Side-chain swaps in a minibinder against an Enterobacteriaceae protein implicated in DNA repair with RecA and MutS

Target sequence: MSNNPYNQAKTTGELTKQVASALIDRRLRLTTAESCTGGSLAAALCAEADTAAFYDIGLITFSDRAKQKLLGVNASTLEKYSAVSRQTVEEMSTGALARFRGGYQHCY

Starting minibinder, 80 residues: MAVVVGRPEDAEPDTAERMHAEHGRPVGPGVQVVSRDPEVLRAARRRVREILRPLQSRIARRLRRLGYPPAAIRRAVRRV

Predicted complex (target, then binder):
């Protein structure tokens, strides 16, 4: 895959390659957690040929129960702020980090 | 409400909570990207925005069908 010399890194493929490069160079893996996007984020990221080199796990938790059970989102947060709130998103990301610690275990 | 989480491979004393607080960056009210590496954070934020931009009307339609009020839908799909 050749690097485009046009200084335009805004095409879908080029931006994903930049993320993948940055992750691989730092020996990091990407984990995502989604709800109403229905997996579209994971699908777009996994469209690259070398997904296994930079991507660990994509979690899709649509129901409130799934967010609580898989990501540890508090029921009170969902009741007080709703599933479409910054507070819920913050708890989803925290839960994904806490519950899928040791990203190298997903490299195999 | 998409969440993108970048993870460091090396063992750090940081908890997930501290990493989120110090290295989390909102892309919008319903979207957050977290990484302790600023270049990874920047690249991931740009990519997530690009992926979600064409999906905003679809996301809004889904939220409307689930019964969310218009103000909540606008907040969830608003760009930073």
């Amino acid at each position: 895959m050749s690097n485009n010399p046009y200084n335009q890194a805004k095409t879908t493929g080029e931006l994903t390659k930049q993320v993948a490069s940055a992750l691989i160079d730092r020996r990091l893996r990407l984990t995502t957690a989604e709800s109403c996007t229905g997996g579209s984020l994971a699908a777009a990221l996994c469209a690259e040929a070398d997904t296994a080199a930079f991507y660990d796990i994509g979690l899709i938790t649509f129901s409130d129960r799934a967010k609580q059970k898989l990501l540890g989102v508090n029921a009170s947060t969902l009741e007080k702020y709703s599933a479409v709130s910054r507070q819920t998103v913050e708890e989803m990301s925290t839960g994904a980090l806490a519950r899928f610690r040791g990203g190298y275990q997903h490299c195999y | 409400m998409a969440v993108v989480v970048g993870r460091p491979e090396d063992a750090e004393p940081d908890t997930a909570e501290r990493m989120h607080a110090e290295h989390g960056r909102p892309v919008g009210p319903g979207v957050q990207v977290v990484s302790r590496d600023p270049e990874v954070l920047r690249a991931a934020r740009r990519r997530v925005r690009e992926i979600l931009r064409p999906l905003q009307s679809r996301i809004a339609r889904r939220l409307r069908r689930l019964g969310y009020p218009p103000a909540a839908i606008r907040r969830a799909v608003r760009r930073v």

The site on the target includes a strand, L30 to E34, and helical surfaces bearing L15, V19, L23, L41 and L45, as well as V89, S93, T94 and L97. Loop residues such as C36, F62, V84 and R101 complete it. Every structure and every verdict on binding here comes from computation, not experiment. Each candidate is built on, and compared with, the best design so far, called the reference.

Problem: The starting binder has no reliable placement on the target, so V4, in its first strand, has no assignable contacts. What does V4→W do?

Solution: It scores level with the reference and is not kept. The larger aromatic side chain leaves the placement uncertain.

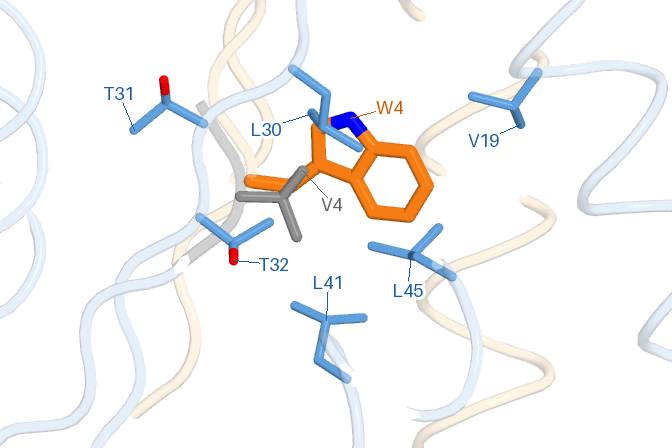
V4→W near target L30, T31 and T32, with the old side chain gray, the new one orange and target residues blue. Here and below, any dashes link polar atoms that lie close in one sampled model; the text follows the consensus of the predictions, so the two can differ.

Problem: Binder R62, in the second helix, also has no known partners. How does R62→I fare?

Solution: It scores below the reference. A long, charged side chain becomes a branched hydrocarbon, but with no settled pose, contacts cannot explain the drop.

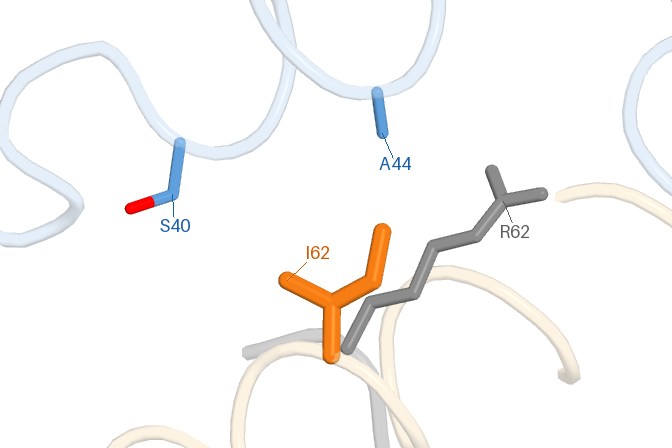
R62→I near target S40 and A44, with the old binder overlaid on the new pose.

Problem: Binder loop residues E9 and Y68 have no defined contacts. What about E9→W together with Y68→K?

Solution: The pair underperforms in silico. The binder remains unplaced, and neither swap can be blamed alone.

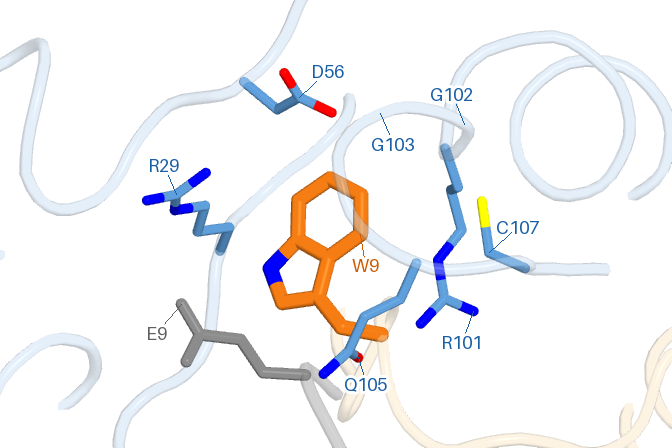
E9→W near target R29, R101 and Q105.

Problem: V5→H puts a polar ring in the binder's first strand, where valine's partners are undetermined. Does it help?

Solution: It is predicted to destabilize the complex. No clear pose emerges, though losing a strand-favoring, hydrophobic valine may be the cost.

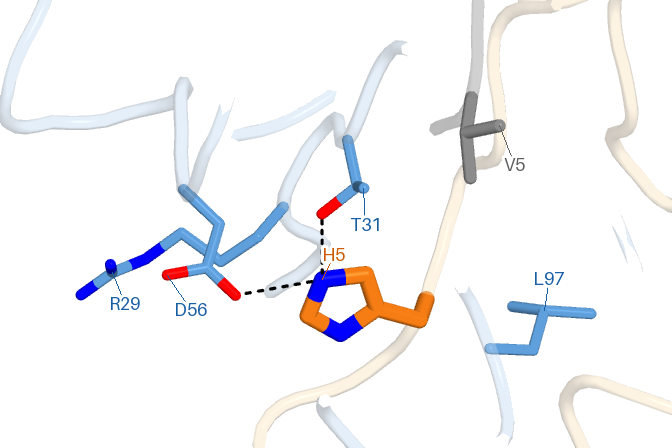
V5→H near target R29, T31 and L97, with the old binder overlaid on the new pose.

Problem: E9→D shortens the unplaced binder loop residue while keeping its charge. What follows?

Solution: The ranking hardly moves, and the reference stays. D9 only grazes target R27, Q105 and H106, probably too lightly to matter.

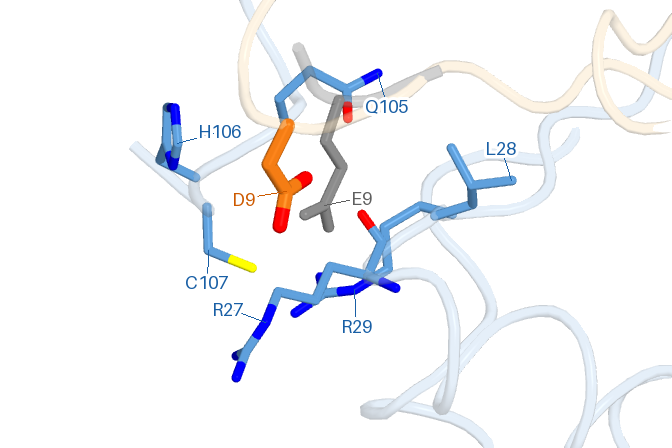
E9→D near target R27, Q105 and H106.

Problem: And if E9→K reverses the charge at that same position?

Solution: This candidate also ties with the reference and is set aside. K9 just brushes target R101, suggesting that charge here counts for little.

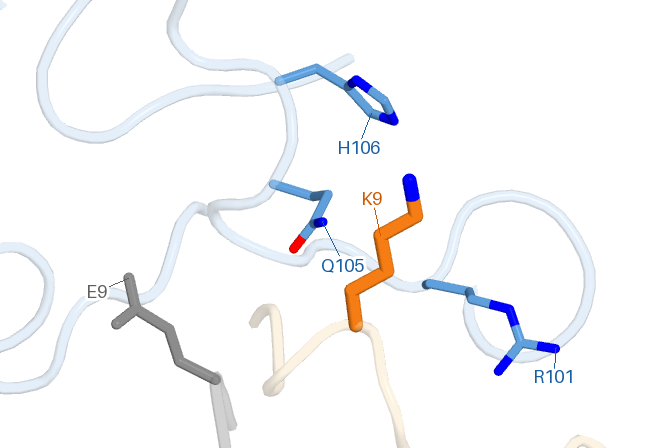
E9→K near target R101, Q105 and H106, with the old binder overlaid on the new pose.

Problem: V5→R adds a charge to the binder's first strand, while R7→M removes one from the following loop. Neither old residue has established contacts. What is the net effect?

Solution: The candidate scores below the reference, still without a dependable pose. As with histidine, losing V5 may hurt, but the swap at position 7 could contribute.

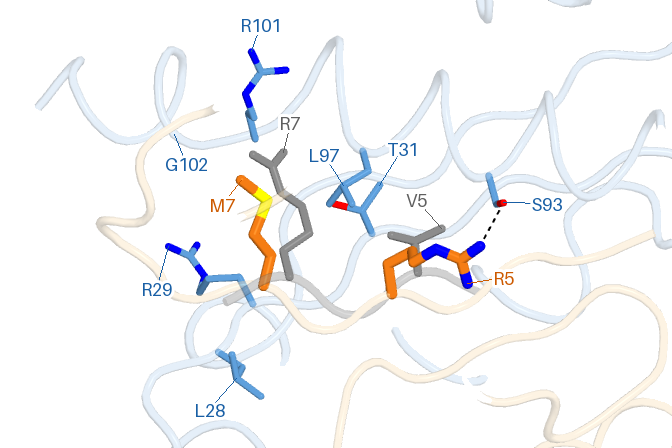
V5→R and R7→M near target R29, T31, L97 and R101.

Problem: Binder I51, in the second helix, has no assigned partners. How does the conservative I51→M compare?

Solution: It underperforms in silico. Flexible methionine may fit less well than branched isoleucine, although there is no trustworthy pose to show it.

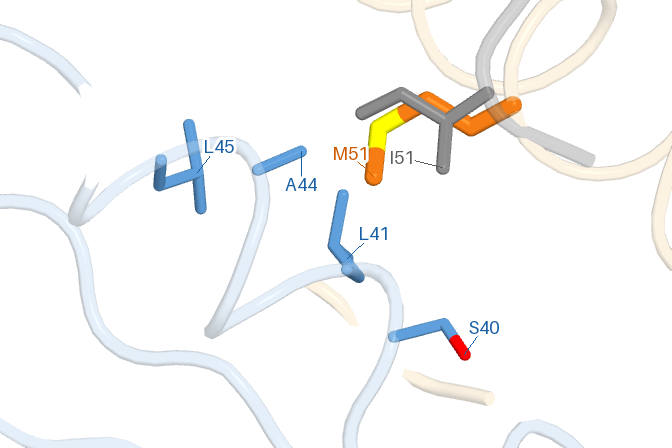
I51→M near target L41, A44 and L45.

Problem: Next door, binder E50 is equally unplaced. What does E50→H do?

Solution: It scores above the starting design and becomes the reference. The binder now has a defined pose, with H50 hydrogen-bonding to target T12 and resting against L15. A largely neutral ring that can both bond and pack plausibly suits this mixed surface better than a carboxylate.

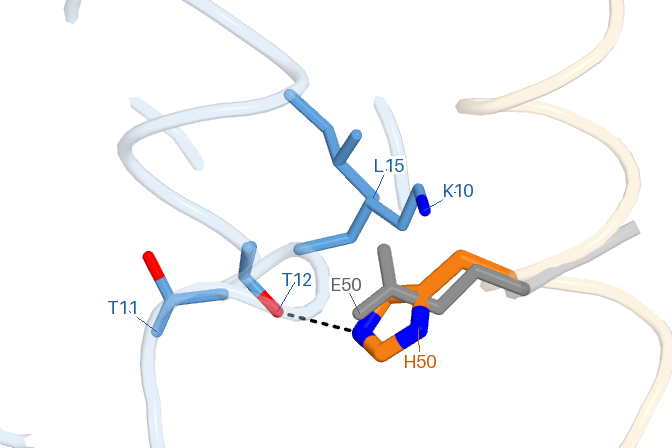
E50→H near target T11, T12 and L15.

Problem: In this pose, binder R62 hydrogen-bonds to the backbone of target C36 and T37 and lies against target F62. What happens with R62→V?

Solution: The swap is predicted to destabilize the complex severely, and the defined pose is lost. Valine, like isoleucine earlier, lacks arginine's reach and hydrogen-bond donors, which likely explains both results.

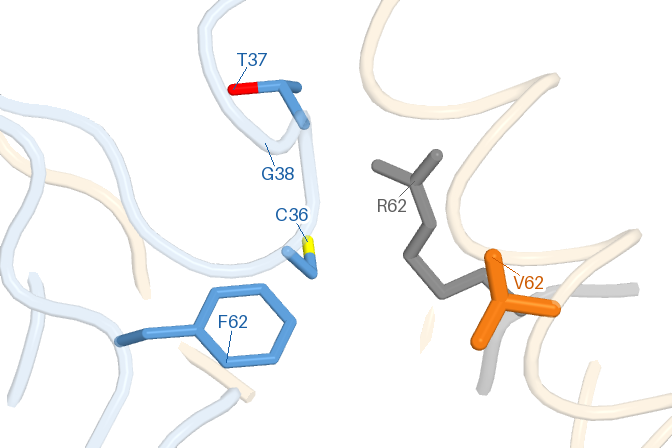
R62→V near target C36, T37 and F62, with the variant overlaid on the earlier design's pose.

Problem: H20, in the binder's first helix, presses against target E90 and hydrogen-bonds to its backbone, as well as to S93 and T94. How does H20→V fare?

Solution: It outperforms the reference in silico and is carried forward with H50. V20 packs against the same residues without those bonds. Elsewhere, binder M1 meets target M92, binder V4 meets target L30, and binder R7 pairs backbones with target R29, while R62 loses its bond to target T37. Compact valine may let the binder seat better overall.

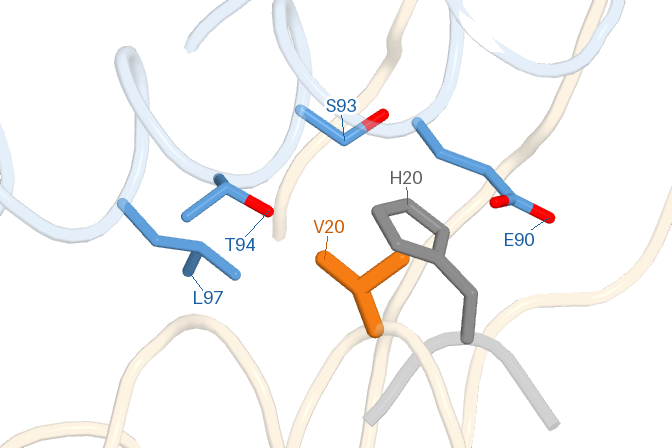
H20→V near target E90, S93 and T94.

Problem: R47, in the binder's second helix, lies along target L15, T16 and V19 and hydrogen-bonds to T16. What does R47→L change?

Solution: The predicted stability is about the same, so R47 stays. Leucine keeps the packing and adds target L41 but gives up the hydrogen bond, while contacts shift at the binder's N-terminus. Gains and losses may cancel.

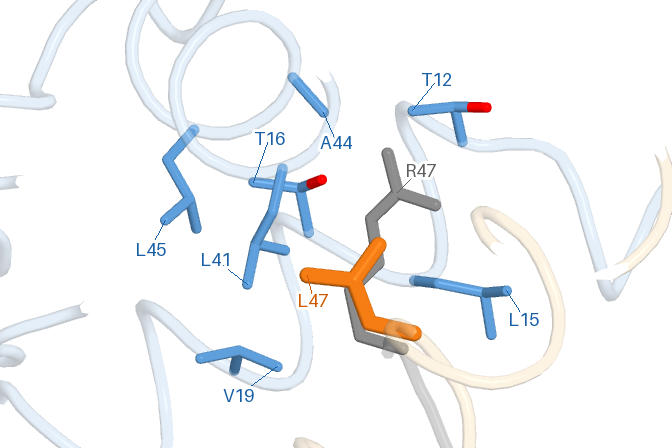
R47→L near target L15, T16, V19 and L41.

Problem: Binder loop residue P8 touches target R27 and L28, and V40, in the binder's second helix, sits on target A22 and L23. What comes of P8→V with V40→D?

Solution: The candidate scores far below the reference and has no reliable placement. A charge against a hydrophobic patch is a plausible cause, but losing proline's rigidity could also matter.

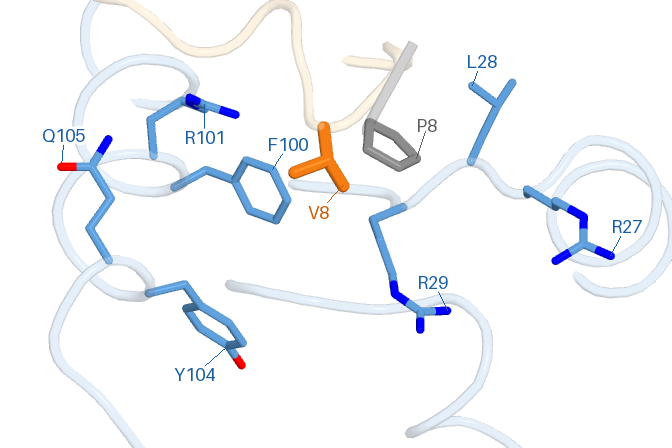
P8→V near target R27, L28 and R29.

Problem: Binder V20 contacts target E90, S93 and T94. Does the extra carbon of V20→L make a difference?

Solution: Leucine underperforms in silico. It keeps target E90 and T94 but loses S93, and the binder's first strand trades a backbone bond to target S35 for bonds to T31 and A33. Since valine also beats histidine, this spot seems to prefer a compact side chain.

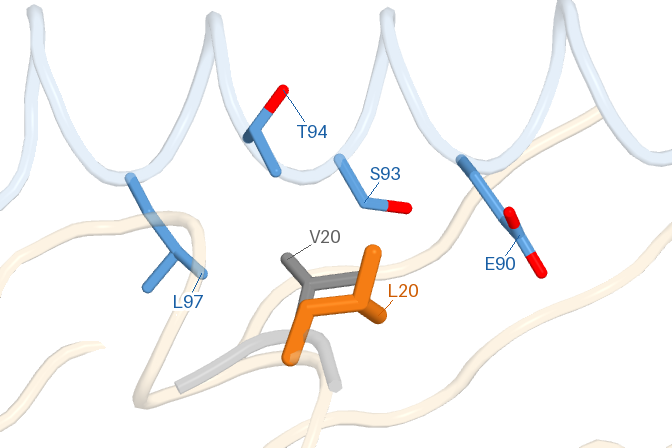
V20→L near target E90, S93 and T94.

Problem: Binder R7 pairs backbones with target R29, packs against L97 and R101, and bonds to the R101 backbone, bringing like charges close. Binder P29, also in a loop, grazes target R86. What do R7→L and P29→W do together?

Solution: They score on a par with the reference and are not kept. L7 only skims target R29 and L97, W29 finds no lasting partner, and the first strand's contacts shift. Relief from repulsion may offset the lost bonds.

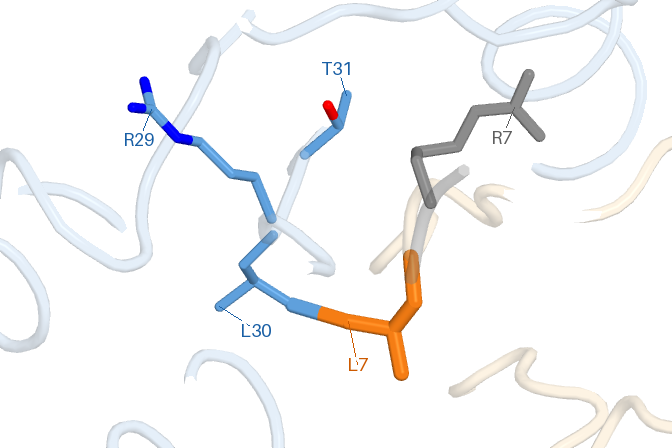
R7→L near target R29, L30 and T31, with the old binder overlaid on the new pose.

Problem: Binder I51 now nestles against target L41, A44 and L45. How does helix-friendly I51→A fare?

Solution: It is predicted to destabilize the complex greatly, and the pose becomes uncertain. Alanine probably leaves this hydrophobic patch unfilled. Taken with the methionine result, that suggests both size and shape matter.

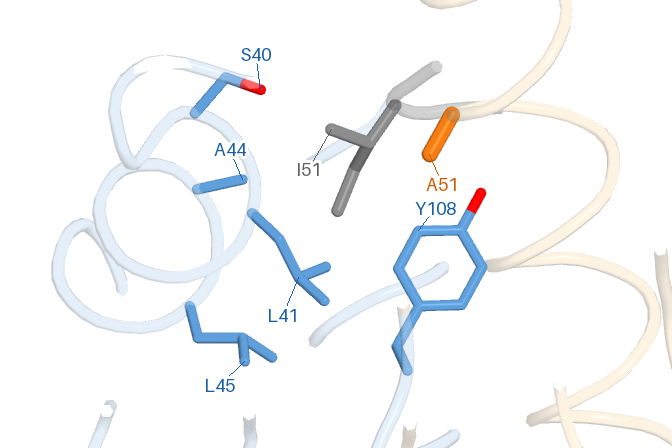
I51→A near target L41, A44 and L45.

Problem: E17, in the binder's first helix, rests on target T94, and V31, in its third strand, lightly touches target V89. What about E17→R with V31→S?

Solution: This candidate scores far above the reference and replaces it, so both swaps are kept. R17 and S31 touch what their predecessors did, so local contacts do not explain the gain. Binder M1 moves from target S35, A83 and V84 to E34 and L41, and binder A2 pairs backbones with target A33. A better-seated strand may contribute, but neither swap can be credited alone.

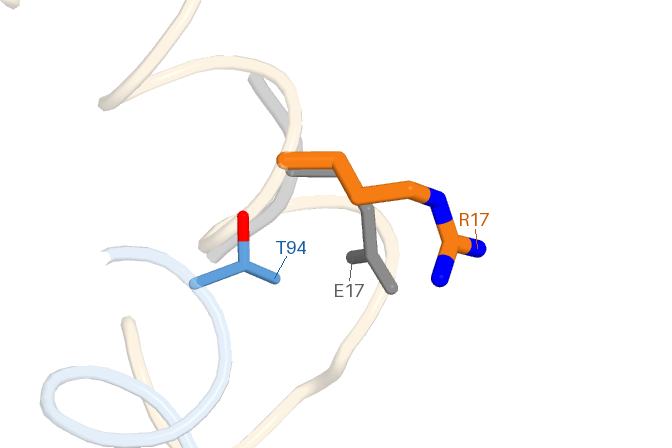
E17→R beside target T94.

Problem: Binder V40 still sits on target A22 and L23. What does a larger hydrophobic group, V40→W, do there?

Solution: It underperforms badly in silico, leaving no settled pose. The indole is probably too bulky for the space between the helices.

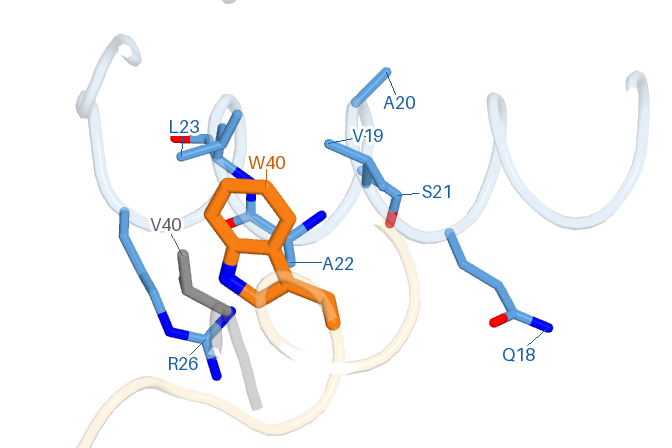
V40→W near target A22, L23 and R26, with the variant overlaid on the earlier design's pose.

Problem: A2, in the binder's first strand, pairs with target A33 and packs against M92 and S93. Binder loop residue G6 bonds through its backbone to target R101. How do A2→Y and G6→D fare?

Solution: The pair scores below the reference. Y2 keeps the backbone pairing and contacts target A33, E34, V89 and M92, while D6 loses the R101 bond and merely brushes target L28 and L97. Binder A16 gains target T94, but M1 loses target E34 and L41, and V4 stops packing against target T31. Either tyrosine's bulk or the loss of glycine's flexibility could unsettle the strand.

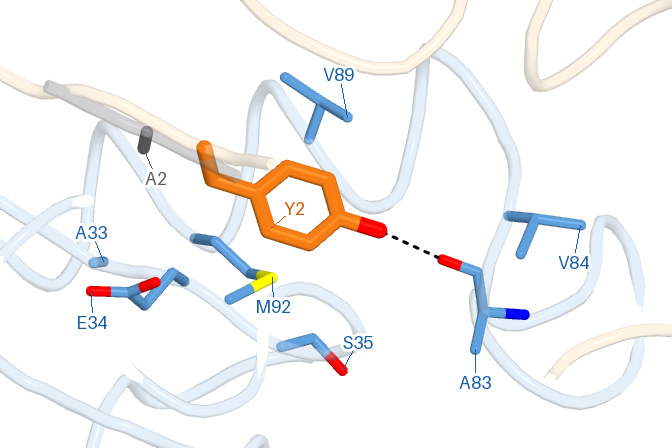
A2→Y near target A33, E34, V89 and M92.

The best design carries E17→R, H20→V, V31→S and E50→H. It scores far above the start and has a confidently predicted interface.

Its sequence is: MAVVVGRPEDAEPDTARRMVAEHGRPVGPGSQVVSRDPEVLRAARRRVRHILRPLQSRIARRLRRLGYPPAAIRRAVRRV

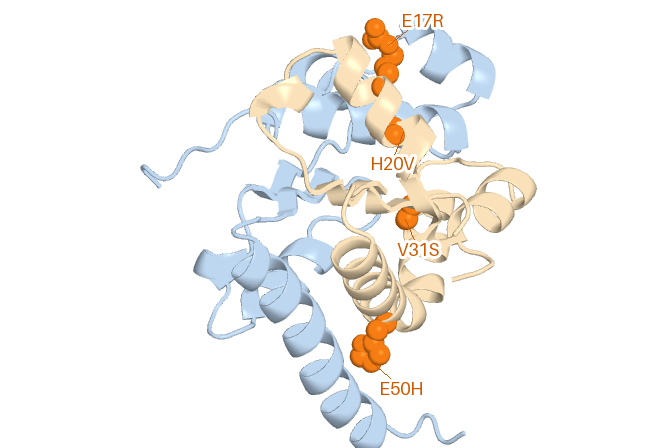
The final complex, with the target pale blue, the binder pale orange and side chains that differ from the start as orange spheres.

What does this target want from a binder? The predictions favor a first strand that pairs through binder A2 and V4 with target A33 and T31, while binder V5 covers target L23, L28 and L30. Along the binder's second helix, they favor a modest hydrophobic residue at 40 against target A22 and L23, histidine at 50 and isoleucine at 51. In the final model, H50 bonds to target Q8 and packs against T11, T12 and L15, while I51 covers target L41, A44 and L45. Arginine is preferred at binder position 62, reaching target C36 and F62, and compact valine at 20, facing target E90, S93 and T94. Binder R17 and S31 are supported only as a pair.

Binder positions 9 and 47 appear tolerant of the single swaps tried. The predictions argue against extra bulk at 20 or 40, a smaller or more flexible residue at 51, and short hydrophobic residues at 62. Polar residues at 5, a negative charge at 40, and tyrosine at 2 with aspartate at 6 also look unfavorable, although most of that evidence comes from combined swaps.